# Editing a minibinder against an FG-GAP repeat-containing protein

The target is an FG-GAP repeat-containing protein from Mucilaginibacter.

Target sequence: MKKLLILFALLITVNSTFAQSKKVVATKLRPFIPKDYSVLAYETGDLNQDTYPDIVLALKNNHETDSDQTARPLLILFGKKGGGLSLYARNDSAVLCKGCGGAFGDPFEGITIKGRYFSLEYYGGSRYRWNRITTFKYDPVKKDFILHRDAGASYDDVQEDKKYTKDVYHKTAFGKQRFVKYKYDTD

Starting binder sequence: DDDEEEEAFFLYAMGKSILRRMRARLKRDPDDPELRAAYEELLAMVESGGGLSYEALRDFEKAV

Modelled complex:
């Protein structure tokens, strides 16, 4: 009995759809990426609930360093009928800089989208570790993204009993601050 | 209910954040079977949307 042939046939069928999705998205993003910039991260979803996929795109400068606060543009791209994207909003002050994480290095972890929400997620520090999640919510009446939450936690990483301290940023701005006016380091 | 949608998003985002940290550590040190098992468990919870709570996610976070 040649059991080896059955195992070989099962391994071939899985990968083509995923590769095509990434390649299609990369092609759509290219017009929105300026010279000397590259993709830091992106995520897809239906933020304005019109059934056309939207993208949140974070960019980085190819020459950014740990010692400066070079801007990381964040673009909200709305999908259109026919599969194209349009620039809905941009903010150059929303994403923490490469040097904003302390001794750990670049604090940026990623972007999450679900429903009308998207978040920017961070992890940084040194002995005292911290996480931060900044959340924006689409308001379909105002047709605008509003700061929903900007909070995290910190703890002493060398202590066996990790006691978390809650950290809240821009608390008075929750439900009020427009995405396009948000700045991670100032009110 | 907006309160349920908000809590569900928060727990989902927190879970995704912890998974990213787990992936980064497993990429650096791939021979960690305890962390890989925790990663697979949390991934299943996040993808299903079931079993997520702040307390469960905190326990996973402490393991990273």
């Amino acid at each position: 009995m040649k059991k080896l042939l059955i195992l070989f046939a099962l391994l071939i069928t899985v990968n083509s759809t995923f590769a095509q999705s990434k390649k299609v998205v990369a092609t759509k993003l290219r017009p929105f990426i300026p010279k000397d910039y590259s993709v830091l991260a992106y995520e897809t979803g239906d933020l304005n609930q019109d059934t056309y996929p939207d993208i949140v795109l974070a960019l980085k400068n190819n020459h950014e360093t740990d010692s400066d606060q070079t801007a990381r543009p964040l673009l909200i791209l709305f999908g259109k009928k026919g599969g194209g994207l349009s620039l809905y909003a941009r903010n150059d002050s929303a994403v923490l800089c490469k040097g904003c994480g302390g001794a750990f290095g670049d604090p940026f972890e990623g972007i999450t989208i679900k429903g009308r929400y998207f978040s920017l997620e961070y992890y940084g520090g040194s002995r005292y570790r911290w996480n931060r999640i900044t959340t924006f919510k689409y308001d379909p009446v105002k047709k605008d993204f509003i700061l929903h939450r900007d909070a995290g936690a910190s703890y002493d990483d060398v202590q066996e009993d990790k006691k978390y301290t809650k950290d809240v940023y821009h608390k008075t701005a929750f439900g009020k601050q427009r995405f396009v006016k948000y700045k991670y380091d100032t009110d | 209910d907006d309160d349920e949608e908000e809590e569900a998003f928060f727990l989902y985002a927190m879970g995704k954040s912890i998974l990213r940290r787990m992936r980064a550590r497993l990429k650096r040190d791939p021979d960690d079977p305890e962390l890989r098992a925790a990663y697979e468990e949390l991934l299943a919870m996040v993808e299903s949307g079931g079993g997520l709570s702040y307390e469960a996610l905190r326990d996973f976070e402490k393991a990273v």

All structures here are computer models, and the effects on binding are predicted from them rather than measured.

## Helix 1 and its target neighbours

Step 1 makes the edit R21I in the starting design, our first reference, and is predicted to be strongly damaging. The binder's R21 lies against target E109 and Y123 and forms a salt bridge with E109. Isoleucine still touches both but cannot pair with the charge, a likely cause of the decline. Binder S17 also loses its hydrogen bond to target E109, and binder K62 leaves target Y164.

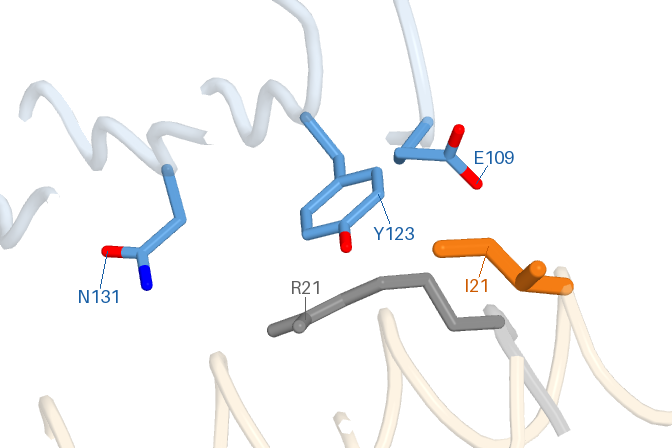
R21I beside target E109, Y123 and N131, with the old side chain gray, the new one orange and target residues blue. Dashes in these pictures mark polar contacts in a single prediction; only those that persist from model to model count as bonds in the text.

Step 2, K16P, is predicted to be severely damaging. Binder K16 only grazes target T112, yet the variant cannot be placed reliably on the target. Proline lacks a backbone amide hydrogen and probably disrupts helix 1.

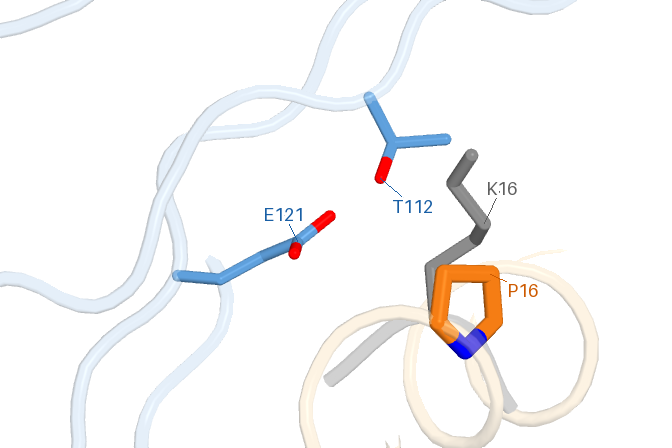
K16P with target T112 and E121.

In step 3, E5L is predicted to be damaging. Binder E5, early in helix 1, rests against target Y117, whereas leucine finds no lasting partner, and contacts along helix 3 rearrange. A hydrophobic side chain apparently gains nothing merely from having an aromatic ring nearby.

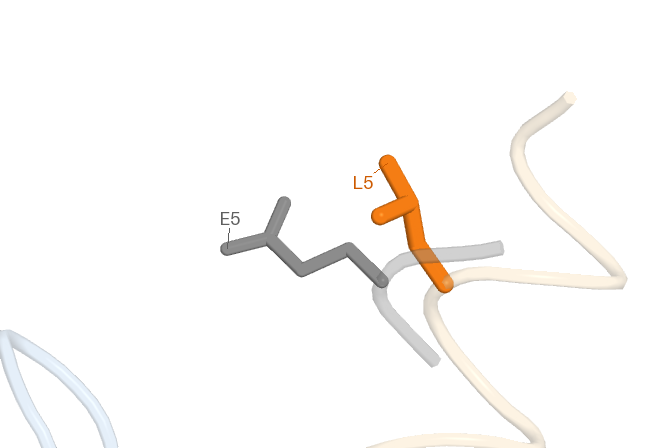
E5L, with the old binder laid onto the new pose and no target residue close enough to draw.

Step 4 tries R21Q, which is predicted to be highly damaging. Glutamine only brushes target E109, giving up the salt bridge and the contact with target Y123, and binder S17 again loses its hydrogen bond. Polarity alone seems a poor substitute for arginine's reach and charge.

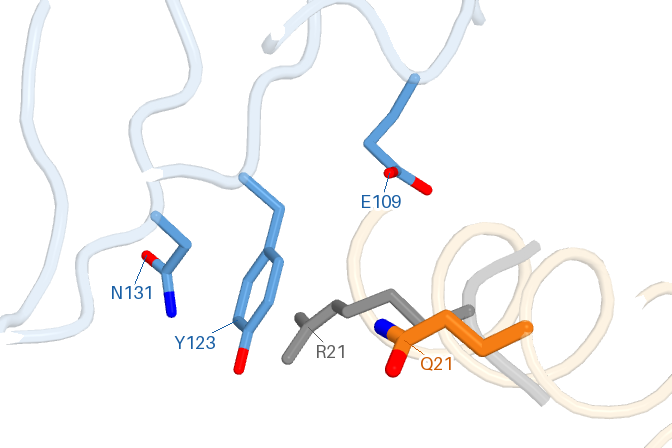
R21Q with target E109, Y123 and N131.

R21Y, in step 5, is predicted to be strongly damaging. No dependable binding arrangement emerges, so there are no new contacts to interpret. Presumably a rigid, neutral ring cannot replace arginine's pairing with target E109.

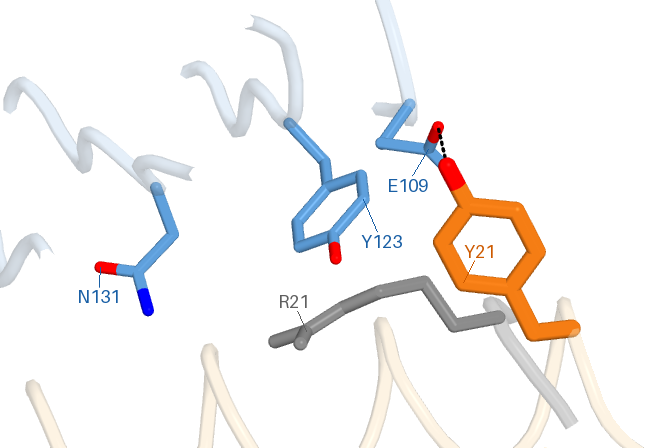
R21Y with target E109, Y123 and N131.

Step 6 introduces S17H and is predicted to be very damaging. Binder S17 hydrogen-bonds to target E109 and sits against target E121. Histidine keeps a bond to E109 and reaches target Y123, but the binder shifts: its F9, F10 and R20 lose contact with target T112, R149 and G110, respectively. The ring may be too bulky for the helix to keep its seat.

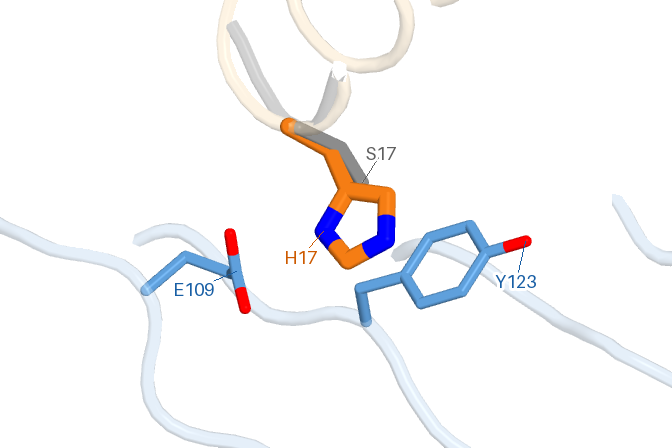
S17H with target E109 and Y123, the old binder laid onto the new pose.

## Helix 3 beside target N131 and Y164

For step 7, the edit E61N is predicted to be severely damaging. Binder E61 hydrogen-bonds to target N131 and Y164 and leans on the tyrosine. Asparagine is shorter and neutral, so it may fail to sustain these bonds, although the variant's placement is too uncertain to tell.

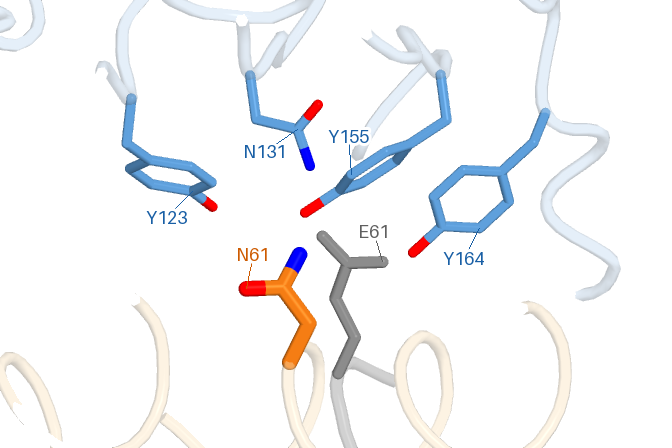
E61N with target Y123, N131, Y155 and Y164.

## Helix 1 across the target strands

Step 8, F9Y, is predicted to be advantageous. Binder F9 nestles among target strand residues T112, K114, Y117, F118, S119 and T135. Tyrosine preserves that packing and adds hydrogen bonds to the backbone of T112 and S119 and to the S119 side chain. Its hydroxyl appears to satisfy polar groups already lying around the ring. The design with Y9 becomes the reference.

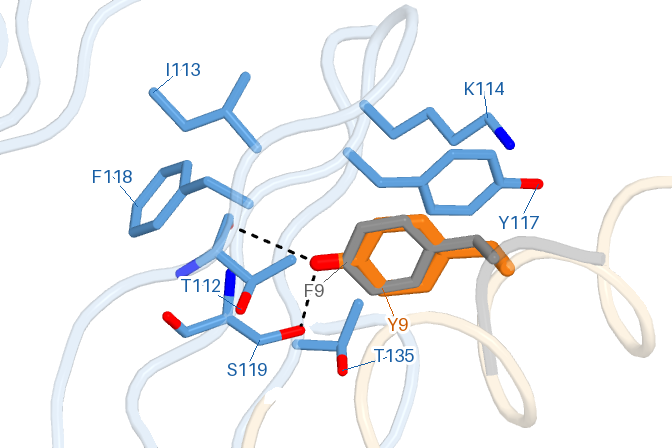
F9Y among target T112, K114, Y117, F118, S119 and T135.

In step 9, F10L is predicted to be advantageous. Both side chains lie against target R149, so the local contacts do not explain the gain. Farther along, binder S17 trades packing against target E121 for a backbone hydrogen bond to it, suggesting that the smaller leucine lets the helix settle differently. L10 joins Y9 in the reference.

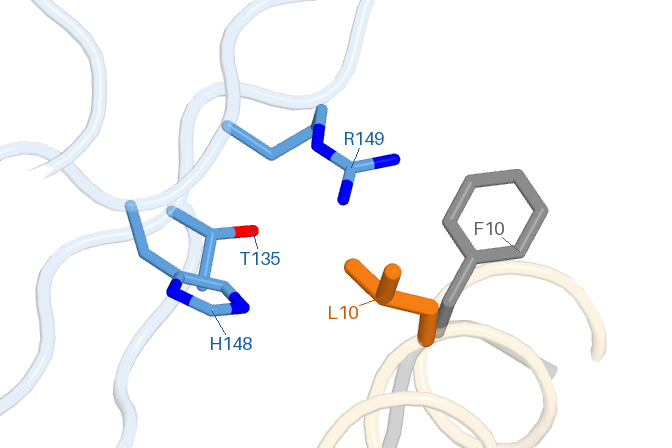
F10L with target T135, H148 and R149.

## A binder loop and the contacts near target Y123 and Y164

G50E, the edit in step 10, is predicted to be tolerated, with essentially no change. Neither glycine nor glutamate at this binder loop position keeps in touch with the target, which probably explains the indifference. The reference retains G50.

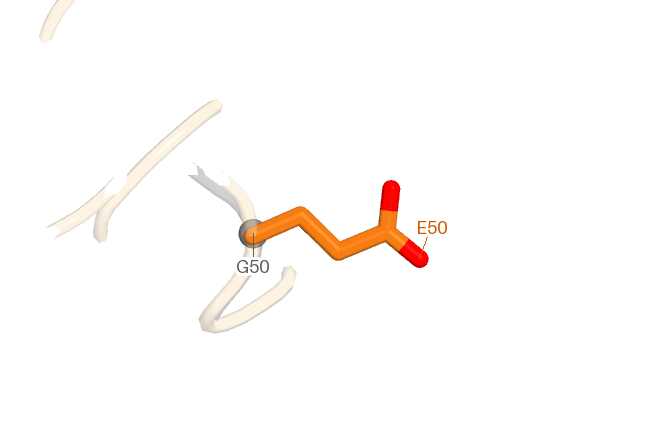
G50E, with no target residue near enough to draw.

Step 11 repeats R21Y, now alongside Y9 and L10, and it is again predicted to be highly damaging. Arginine's salt bridge to target E109 is removed, and the complex has no trustworthy geometry. The gains earlier in the helix evidently do not compensate.

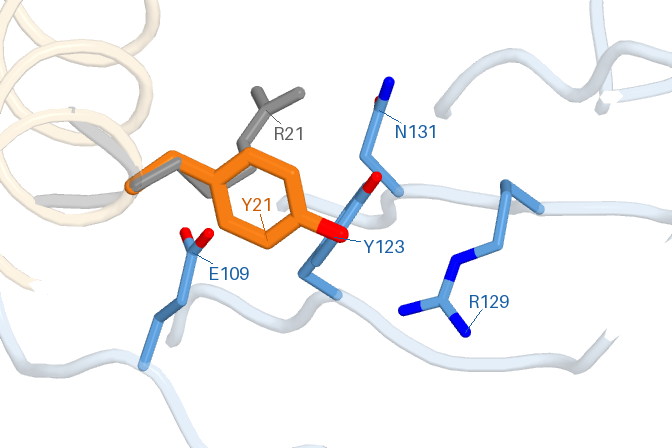
R21Y laid onto the earlier design's pose, with target E109, Y123, R129 and N131.

At step 12, K62M is predicted to be tolerated, about level with the reference. Binder K62 in helix 3 touches target Y164, and methionine extends this contact to target Y155 and K162. Binder E61 gains a hydrogen bond to target Y164, while binder S17 loses its backbone bond to target E121. Gains and losses may cancel, and the edit is not carried forward.

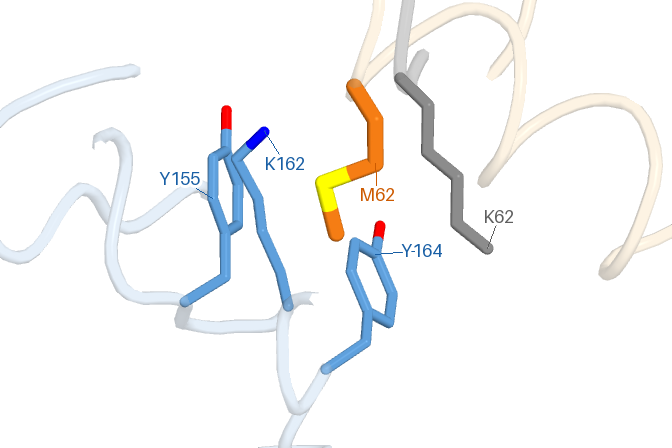
K62M with target Y155, K162 and Y164.

Step 13 makes R21N, predicted to be strongly damaging. The variant yields no reliable placement. Asparagine is far shorter than arginine and, like isoleucine, glutamine and tyrosine, has no positive charge to offer target E109, which plausibly accounts for their shared outcome.

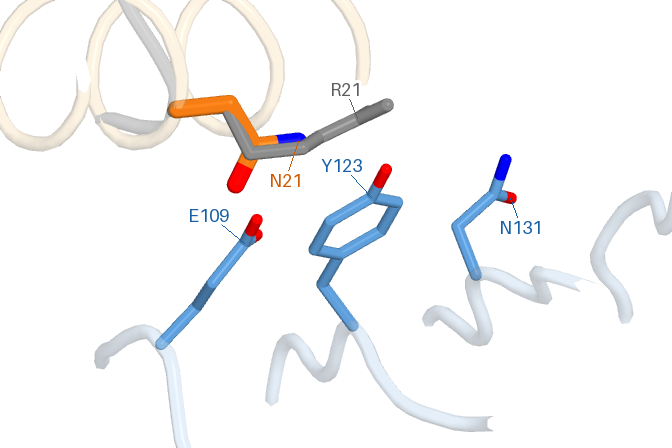
R21N laid onto the earlier design's pose, with target E109, Y123 and N131.

## Helix 1 facing target E121 and H148

In step 14, K16F is predicted to be severely damaging. The reference's K16 lightly touches target T112 and E121, while phenylalanine holds no stable contact. The binder moves, and its Y9 loses both its packing and its backbone hydrogen bond at target T112. New contacts, including a salt bridge from binder E7 to target K166, apparently cannot repay the loss.

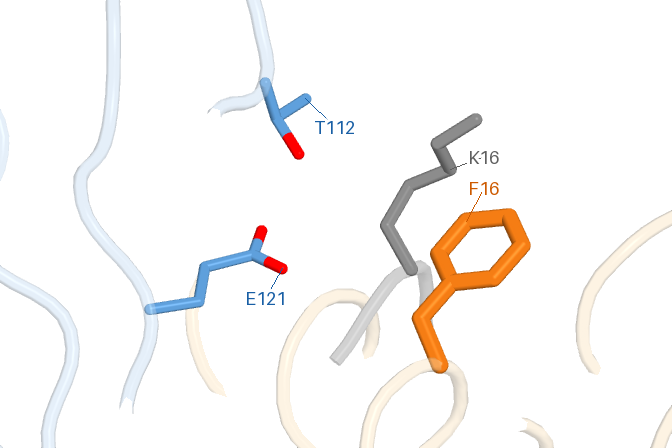
K16F with target T112 and E121.

Step 15, K16R, is predicted to be damaging, though less so than K16F. Arginine keeps the charge but only skims target E43, I111, T112 and E121, and binder S17 loses its backbone bond to E121. Positive charge may suit this acidic neighbourhood, with lysine's slimmer tip fitting better.

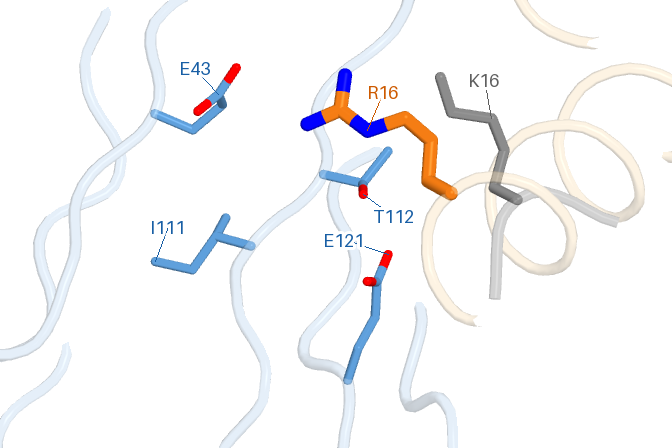
K16R with target E43, I111, T112 and E121.

E6R, in step 16, is predicted to be very damaging. In the current reference, binder E6 forms a salt bridge with target K137 and rests against target H148. Arginine stays against H148 but loses the bridge, and binder S17 and R20 also shed contacts. A long, positive side chain near K137 probably brings repulsion and crowding.

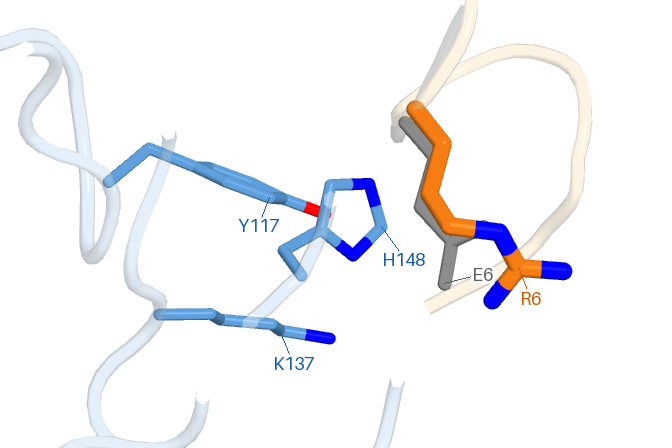
E6R with target Y117, K137 and H148.

Step 17 introduces K16L and is predicted to be strongly damaging. Where lysine makes only glancing contact, leucine presses against target E121 and I133. However, the binder is displaced: its E6 parts from target K137 and H148, and its Y9 loses the bond to the target T112 backbone while gaining one to T135. Closer local packing seems to come at the expense of the helix's overall fit.

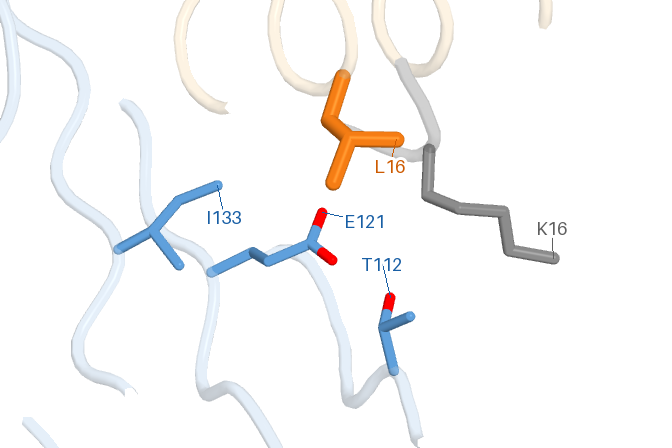
K16L with target T112, E121 and I133.

In step 18, E6S is predicted to be advantageous. Serine gives up glutamate's salt bridge with target K137 and hydrogen-bonds to target H148. Binder D2 now pairs with K137, and binder L10 gains contact with target T135. Since both E6R and E6S remove the original bridge, their opposite outcomes likely reflect the replacement: a small, neutral side chain may leave room for D2 to take over. S6 enters the reference.

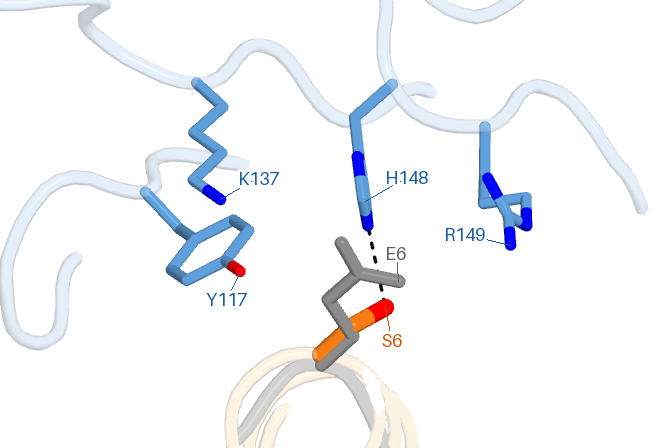
E6S with target Y117, K137, H148 and R149.

## The whole interface

The best design is E6S+F9Y+F10L. It is predicted to bind far better than the starting design, and its interface is modelled with confidence.

Final binder sequence: DDDEESEAYLLYAMGKSILRRMRARLKRDPDDPELRAAYEELLAMVESGGGLSYEALRDFEKAV

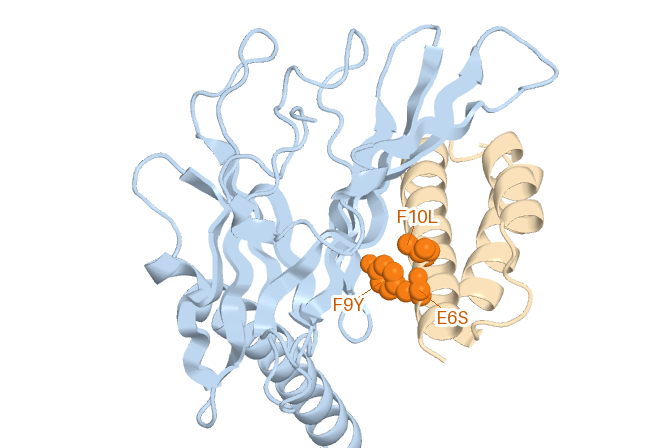
The final complex, with the target pale blue, the binder pale orange and the side chains changed by E6S+F9Y+F10L as orange spheres.

The predictions favor a binder that lays helix 1 across the target's strands, with tyrosine at position 9 to combine packing with hydrogen bonds, and arginine at 21 to pair with target E109. They prefer serine at 6 and 17, bonding to target H148 and E109, leucine over phenylalanine at 10, and lysine at 16 despite its sparse contacts. Glutamate is favored at binder position 5, beside target R116 and Y117, and at 61, beside target N131 and Y164. Binder D2, Y12, R20 and R58 also contribute contacts but are untested, while positions 50 and 62 each accept the substitution tried.

The predictions argue against neutral replacements for the binder's R21, proline or hydrophobic residues at 16, a bulky ring at 17, a large positive side chain at 6 and a shorter, neutral one at 61. Above all, they favor edits that add polar contacts while leaving helix 1 seated.